# Mutations in a minibinder against Fluviicola sigma-24

The target is RNA polymerase subunit sigma-24 from Fluviicola.

Target sequence: MELELIKQCLKEDRRAQETFYKICYARFIGTASRYASSKEQAVFFFNLGFVKLLLNLNQFNTENPFDYWAKRVLINTILNELKKEKREQEKVLITDDWNSISVNYNDTEYEEELKAKMELIKEKVQFLPPMTKNVFNLYAIDGYKHHEIASMLDINENTSMWHYSDAKKKIRKLLELN

Starting binder: SKLPEKVLEKMVEKAPKKLKPGEKPEEMVERVKEALRKAKSIREIIKIVSPLAADAPDEGYEFMIYVMLQ

This is the structural model for those sequences.
Amino acid sequence: MELELIKQCLKEDRRAQETFYKICYARFIGTASRYASSKEQAVFFFNLGFVKLLLNLNQFNTENPFDYWAKRVLINTILNELKKEKREQEKVLITDDWNSISVNYNDTEYEEELKAKMELIKEKVQFLPPMTKNVFNLYAIDGYKHHEIASMLDINENTSMWHYSDAKKKIRKLLELN
Amino acid sequence: SKLPEKVLEKMVEKAPKKLKPGEKPEEMVERVKEALRKAKSIREIIKIVSPLAADAPDEGYEFMIYVMLQ
């Protein structure tokens, strides 16, 4: 992210803010989608996070990687929203038990087969229980340590480690069914 | 100073799946406008608009920028 663009956003330049939005959307919509249950929710998570990015942009230390800082702001926003939505759902008991079987294998060269396998893993992660899914995303993909995850999700560190182990076991089983 | 209305109209045109049964696009526009008038926070506004923005990303970002500048 160019420092001049950040400076112009801090001056509330509308065109800079539009450019900043487009760049952030391209970089972080994929992150938002990993925590979302629908395309609509992914866009909602991103837009909510983007507002937080703009509001906190004056606190960004330009000596640090922007994408690292911005992704952490976004993920914290998403996790807070997921907690809020869980509380709203508790007034109506909902049991979600779904198996969405989607086998998508592309005929590709060896390197493209590795990419297809990663996309299959990402697909199977969506079928994990919510806490297990969040721990897997945070630890394996977004690079948080278990003690950080424990604080962010209000669980202890051993519980976070257990969820990650459970996620790996369940993903392995789901991949065997292919 | 109602740039969002024209943007909203374009978003509704691109989101026919978001119409209620029997609802016309102009009726959806008025429904969304009324929801936006009642919204008490930026979070509520984003929650109303983001489903439409999912089908209309160009219009969605224009609307989001306008919202954040209010």

All structures and binding effects here are computed, so they are predictions, not measurements.

## Helix 3 and the loop at binder position 18

Mutating the binder's serine 50 to glutamate and alanine 54 to valine together makes predicted affinity fall sharply. In the starting design, Ser50 lies against target Val43 and Phe44 and hydrogen-bonds to target Asn47. Ala54 touches target Lys39, Glu40 and Val43, with a backbone hydrogen bond to Lys39. The mutant cannot be placed reliably on the target. Larger side chains may not fit this close approach, though neither mutation can be blamed individually.

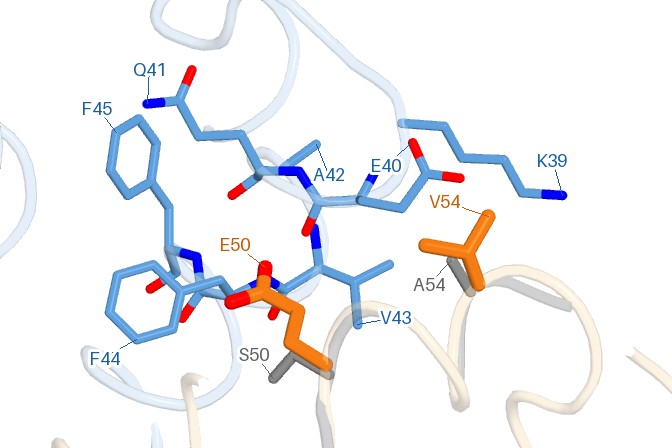
Serine 50 to glutamate and alanine 54 to valine, overlaid on the earlier pose near target Lys39, Glu40, Val43 and Phe44, with old side chains gray, new ones orange and target residues blue. Dashes in these pictures mark polar contacts in a single prediction; only those that persist from model to model count as bonds in the text.

Changing lysine 18 to proline, in a binder loop, is predicted to be deleterious. Lys18 forms a salt bridge with target Glu40, whereas the uncharged proline makes no persistent contact. Binder Tyr61 also loses touch with target Glu18. The missing charge pair is a likely cause, although proline may also alter the loop's shape. The starting design remains the current lead.

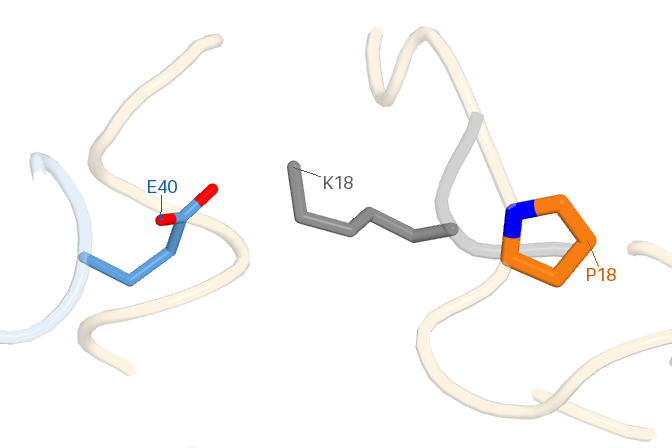
Lysine 18 to proline, shown with target Glu40.

## Helix 4 and the surface around target Tyr21 and Val51

With methionine 68 mutated to leucine, predicted binding is essentially unchanged. Binder Met68 rests on a hydrophobic patch formed by target Phe50, Val51 and Leu54. Leucine keeps Phe50 and Val51 but no longer reaches Leu54, apparently at little cost. The mutation is not retained.

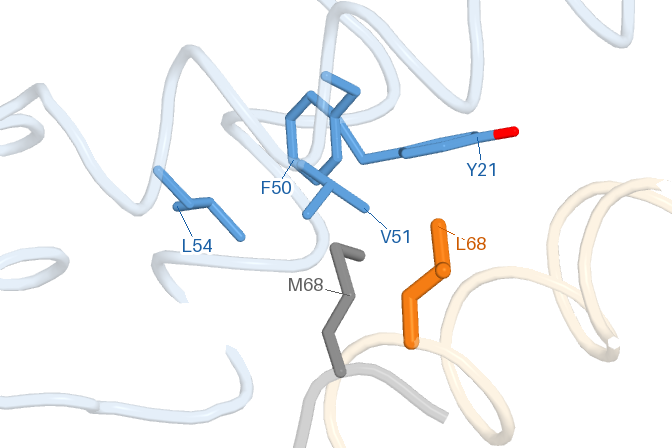
Methionine 68 to leucine, beside target Phe50, Val51 and Leu54.

The methionine 64 to tyrosine mutant is predicted to bind worse than the current lead. Binder Met64 sits against target Tyr21 and Asn47, and with tyrosine there the model finds no dependable binding arrangement. A rigid aromatic ring may be too bulky for a space that flexible methionine can occupy, and Met64 stays.

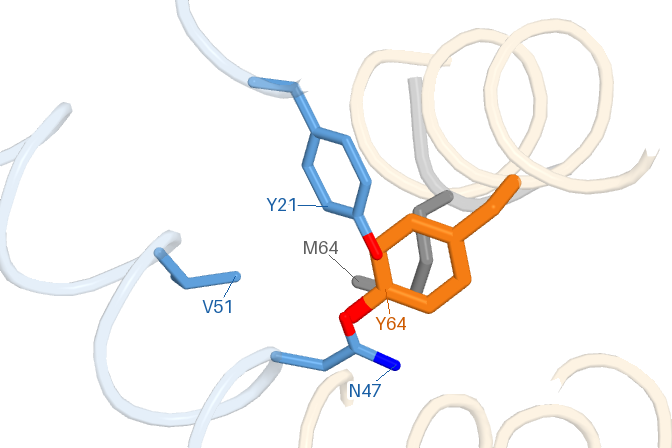
Methionine 64 to tyrosine, with target Tyr21, Asn47 and Val51.

Replacing glutamate 62 with leucine greatly reduces predicted binding, and the mutation is discarded. Binder Glu62 has no consistent target partner in the current lead, yet the mutant's position on the target becomes uncertain. The contacts do not explain this result.

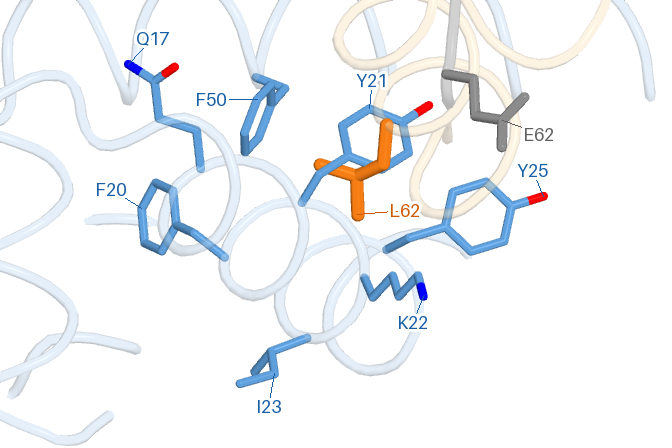
Glutamate 62 to leucine, overlaid on the earlier pose, with target residues including Gln17, Tyr21 and Lys22.

Mutating leucine 69 to isoleucine is predicted to be neutral. Both side chains lie against target Arg14, so this site near the binder's C-terminus seems indifferent to where the side chain branches. The current lead keeps leucine.

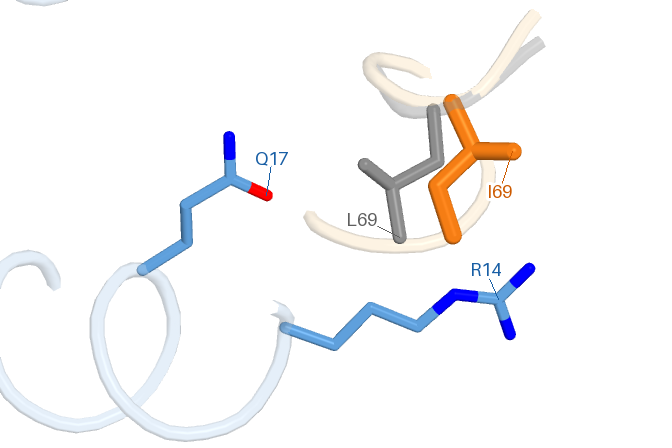
Leucine 69 to isoleucine, near target Arg14 and Gln17.

When tyrosine 61 is changed to methionine, predicted affinity rises. Binder Tyr61 contacts target Glu18, Tyr21 and Lys22 and hydrogen-bonds to Lys22. Methionine touches the same residues without the hydrogen bond, which is evidently dispensable. Its flexible chain may settle more easily against the target's tyrosine ring and the nonpolar stems of the charged residues. This mutant becomes the current lead.

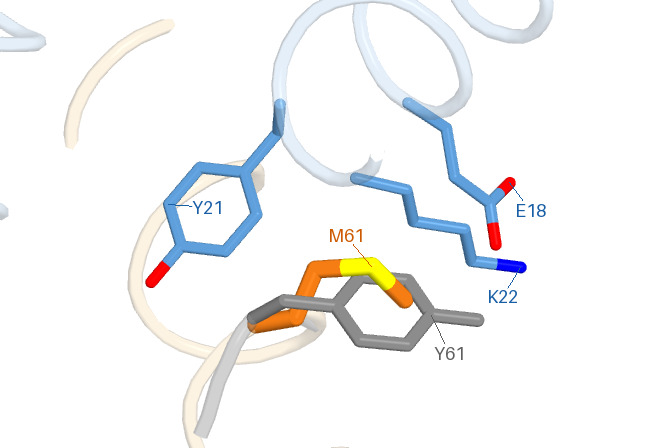
Tyrosine 61 to methionine, against target Glu18, Tyr21 and Lys22.

The mutation of glycine 60 to alanine is predicted to be strongly deleterious. Neither residue has a lasting contact with the target, but in the mutant binder Ala54 loses its contact with target Glu40. The added methyl group may disturb the binder's own packing or backbone and so shift helix 3, although the contacts do not establish this. Glycine is kept.

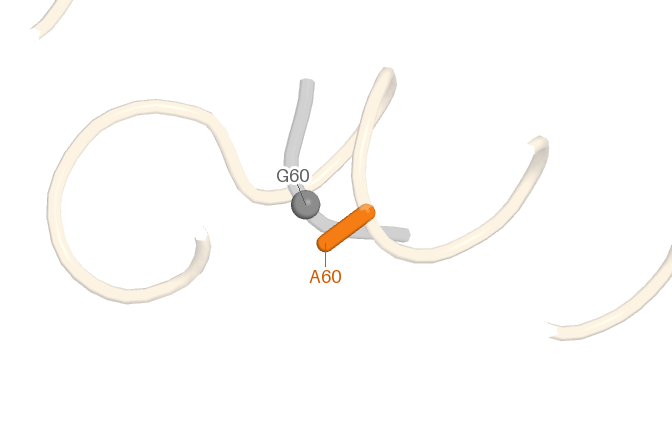
Glycine 60 to alanine, with no target residue close enough to be drawn.

Substituting methionine 64 to isoleucine improves predicted binding. Isoleucine keeps the contact with target Asn47 and gives up the one with target Tyr21. Elsewhere, binder Ile46 now reaches target Val51, and binder Leu69 reaches target Glu12. A more compact side chain may let both helices seat more closely, which would also fit the poorer prediction for tyrosine here. The current lead now carries Met61 and Ile64.

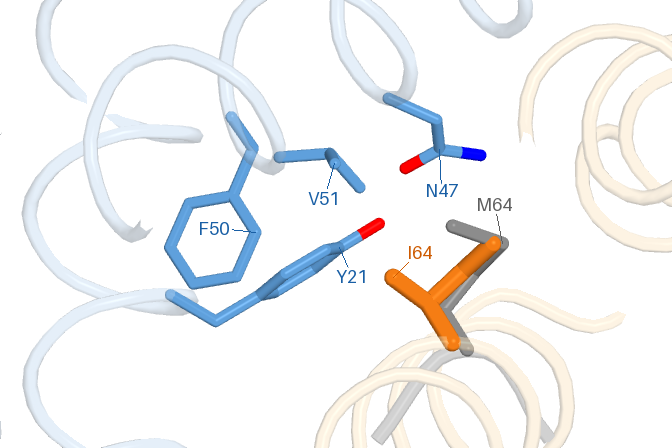
Methionine 64 to isoleucine, among target Tyr21, Asn47, Phe50 and Val51.

## Helix 3 near target Glu81

For arginine 43 to glutamate, predicted affinity falls steeply. Binder Arg43 forms a salt bridge with target Glu81 and touches target Leu48 and Lys84, despite sharing the lysine's positive charge. Glutamate keeps Leu48 and pairs with target Lys52 instead, but the Glu81 and Lys84 contacts disappear, as does the distant one between binder Leu69 and target Glu12. The new salt bridge apparently cannot make up for the long arginine's reach to Glu81, so Arg43 stays.

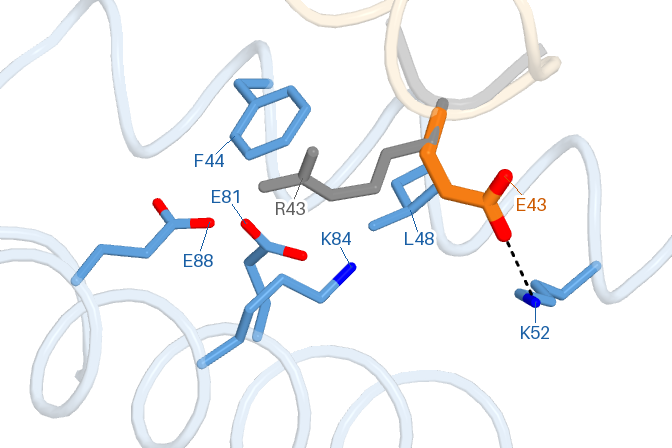
Arginine 43 to glutamate, with target Leu48, Lys52, Glu81 and Lys84.

## The C-terminal half of helix 4

A double mutant, tyrosine 66 to serine with methionine 68 to arginine, is predicted to bind much worse. In the current lead, binder Tyr66 has no regular target contact, while Met68 lies on target Val51, Leu54 and Leu55. No reliable complex emerges for the mutant, which is dropped. It both removes a large ring and brings a charge to a hydrophobic patch, and this comparison cannot separate the two effects.

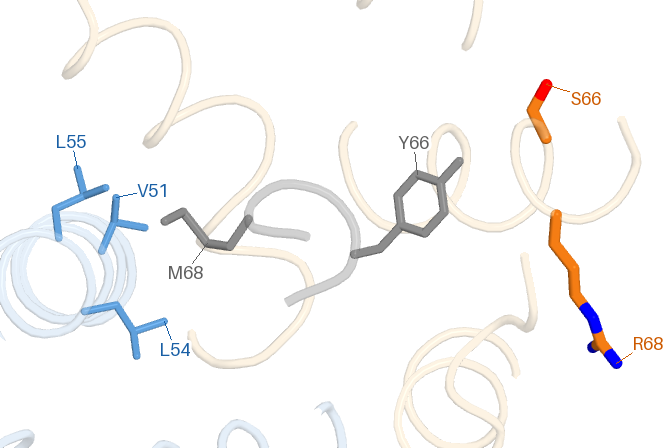
Tyrosine 66 to serine and methionine 68 to arginine, overlaid on the earlier pose beside target Val51, Leu54 and Leu55.

Combining methionine 68 to arginine with leucine 69 to asparagine is predicted to be beneficial. Arg68 loses methionine's contact with target Leu55 but keeps Val51 and Leu54. It adds a salt bridge to target Glu12 and a hydrogen bond to the Leu54 backbone. Asn69 trades leucine's contacts with target Glu12 and Arg14 for a hydrogen bond to target Gln17, and binder Glu62 gains a salt bridge with Arg14.

Arginine plausibly suits this border because its stem can cover nonpolar surface while its charged tip reaches polar partners. The predicted gain belongs to the pair, and both mutations enter the current lead.

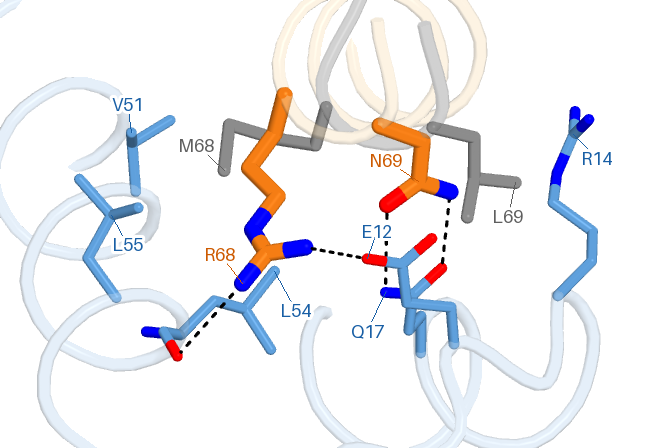
Methionine 68 to arginine and leucine 69 to asparagine, with target Glu12, Arg14, Gln17, Val51 and Leu54.

Applied alone to the current lead, tyrosine 66 to serine greatly reduces predicted binding. Neither side chain makes sustained contact with the target, but the mutant binds in a different modelled pose. Tyr66 may support the binder's own fold and thereby position the interface, and it is retained.

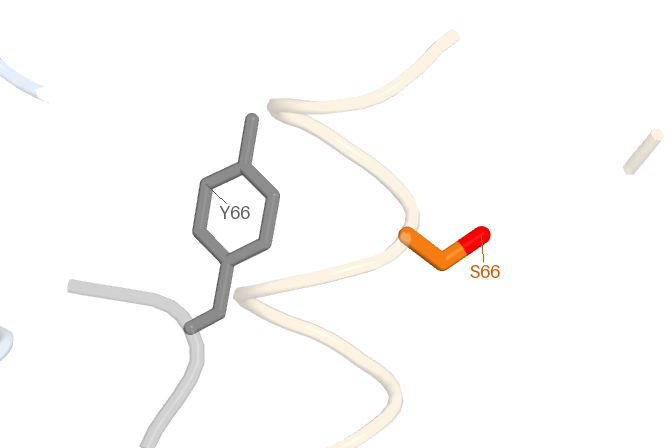
Tyrosine 66 to serine, with the old binder overlaid on the new pose and no target residue near enough to be drawn.

Reverting asparagine 69 to leucine causes a large fall in predicted affinity, so Asn69 stays. Leucine cannot make asparagine's hydrogen bond to target Gln17, and the binder's placement becomes uncertain. Because leucine and isoleucine were both tolerated beside Met68, the preference at position 69 seems to depend on its neighbour, with Arg68 needing Asn69. The earlier Ser66 double mutant also paired Arg68 with Leu69, so its poor prediction may have had more than one cause.

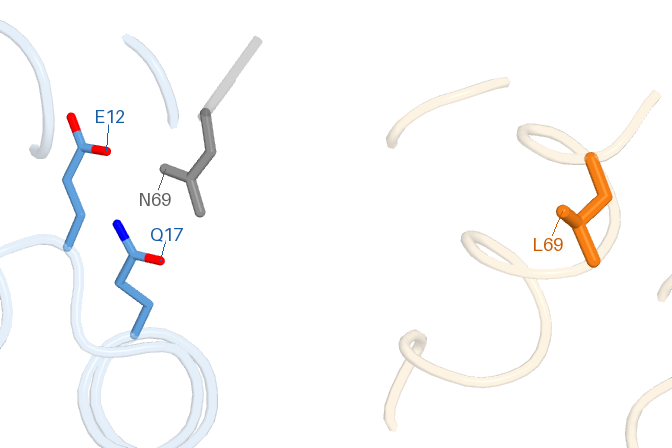
Asparagine 69 to leucine, overlaid on the earlier pose near target Glu12 and Gln17.

Mutating isoleucine 64 to tryptophan together with asparagine 69 to tyrosine is predicted to be highly deleterious. In the current lead, these binder positions touch target Asn47 and hydrogen-bond to target Gln17, respectively. The mutant yields no trustworthy pose and is not kept. Crowding at position 64 and loss of the asparagine would each fit earlier results, but their contributions cannot be separated.

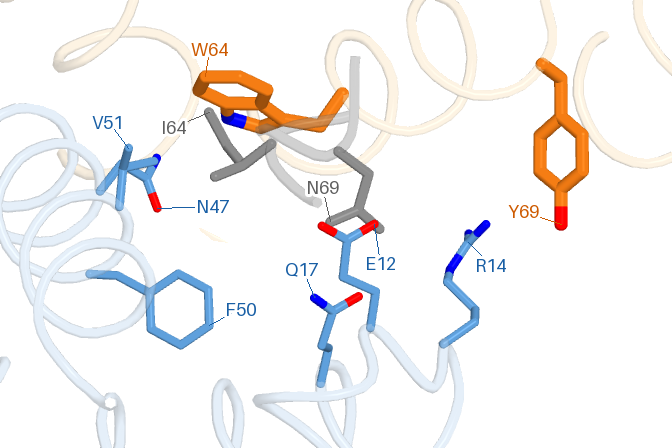
Isoleucine 64 to tryptophan and asparagine 69 to tyrosine, overlaid on the earlier pose with target residues including Gln17, Asn47 and Val51.

## The resulting complex

The best design carries tyrosine 61 to methionine, methionine 64 to isoleucine, methionine 68 to arginine and leucine 69 to asparagine, all in helix 4. It is predicted to bind far better than the starting design, and its interface is modelled with confidence.

Final binder: SKLPEKVLEKMVEKAPKKLKPGEKPEEMVERVKEALRKAKSIREIIKIVSPLAADAPDEGMEFIIYVRNQ

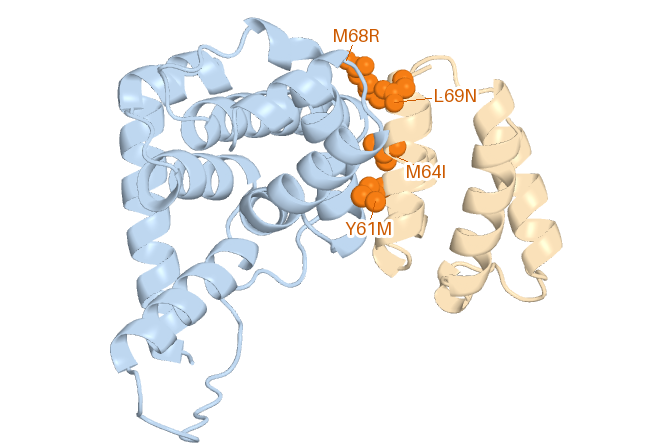
The whole final complex, with the target pale blue, the binder pale orange and the side chains that differ from the start as orange spheres.

## What the target wants from a binder

Along binder helix 3, the predictions favor keeping small Ser50 and Ala54 against the target surface from Lys39 to Asn47; enlarging both together is poorly tolerated. Binder Ile46, Lys47 and Pro51 add contacts there, and Asp55 pairs with target Lys39, though none of these was varied. Positive side chains are favored at binder positions 18 and 43, opposite target Glu40 and Glu81.

Along helix 4, the predictions favor aliphatic over aromatic residues at the central positions tested: methionine at 61, against target Glu18, Tyr21 and Lys22, and compact isoleucine at 64, against target Asn47. At the helix end they favor Arg68 and Asn69 as a pair, covering target Val51 and Leu54 while engaging target Glu12 and Gln17. Binder Glu62, which then pairs with target Arg14, is best kept.

The predictions argue against proline at binder position 18, charge reversal at 43, large rings at 64 and leucine at 69 beside Arg68. They also favor preserving binder Gly60 and Tyr66, whose replacement is costly even though neither holds a direct contact with the target.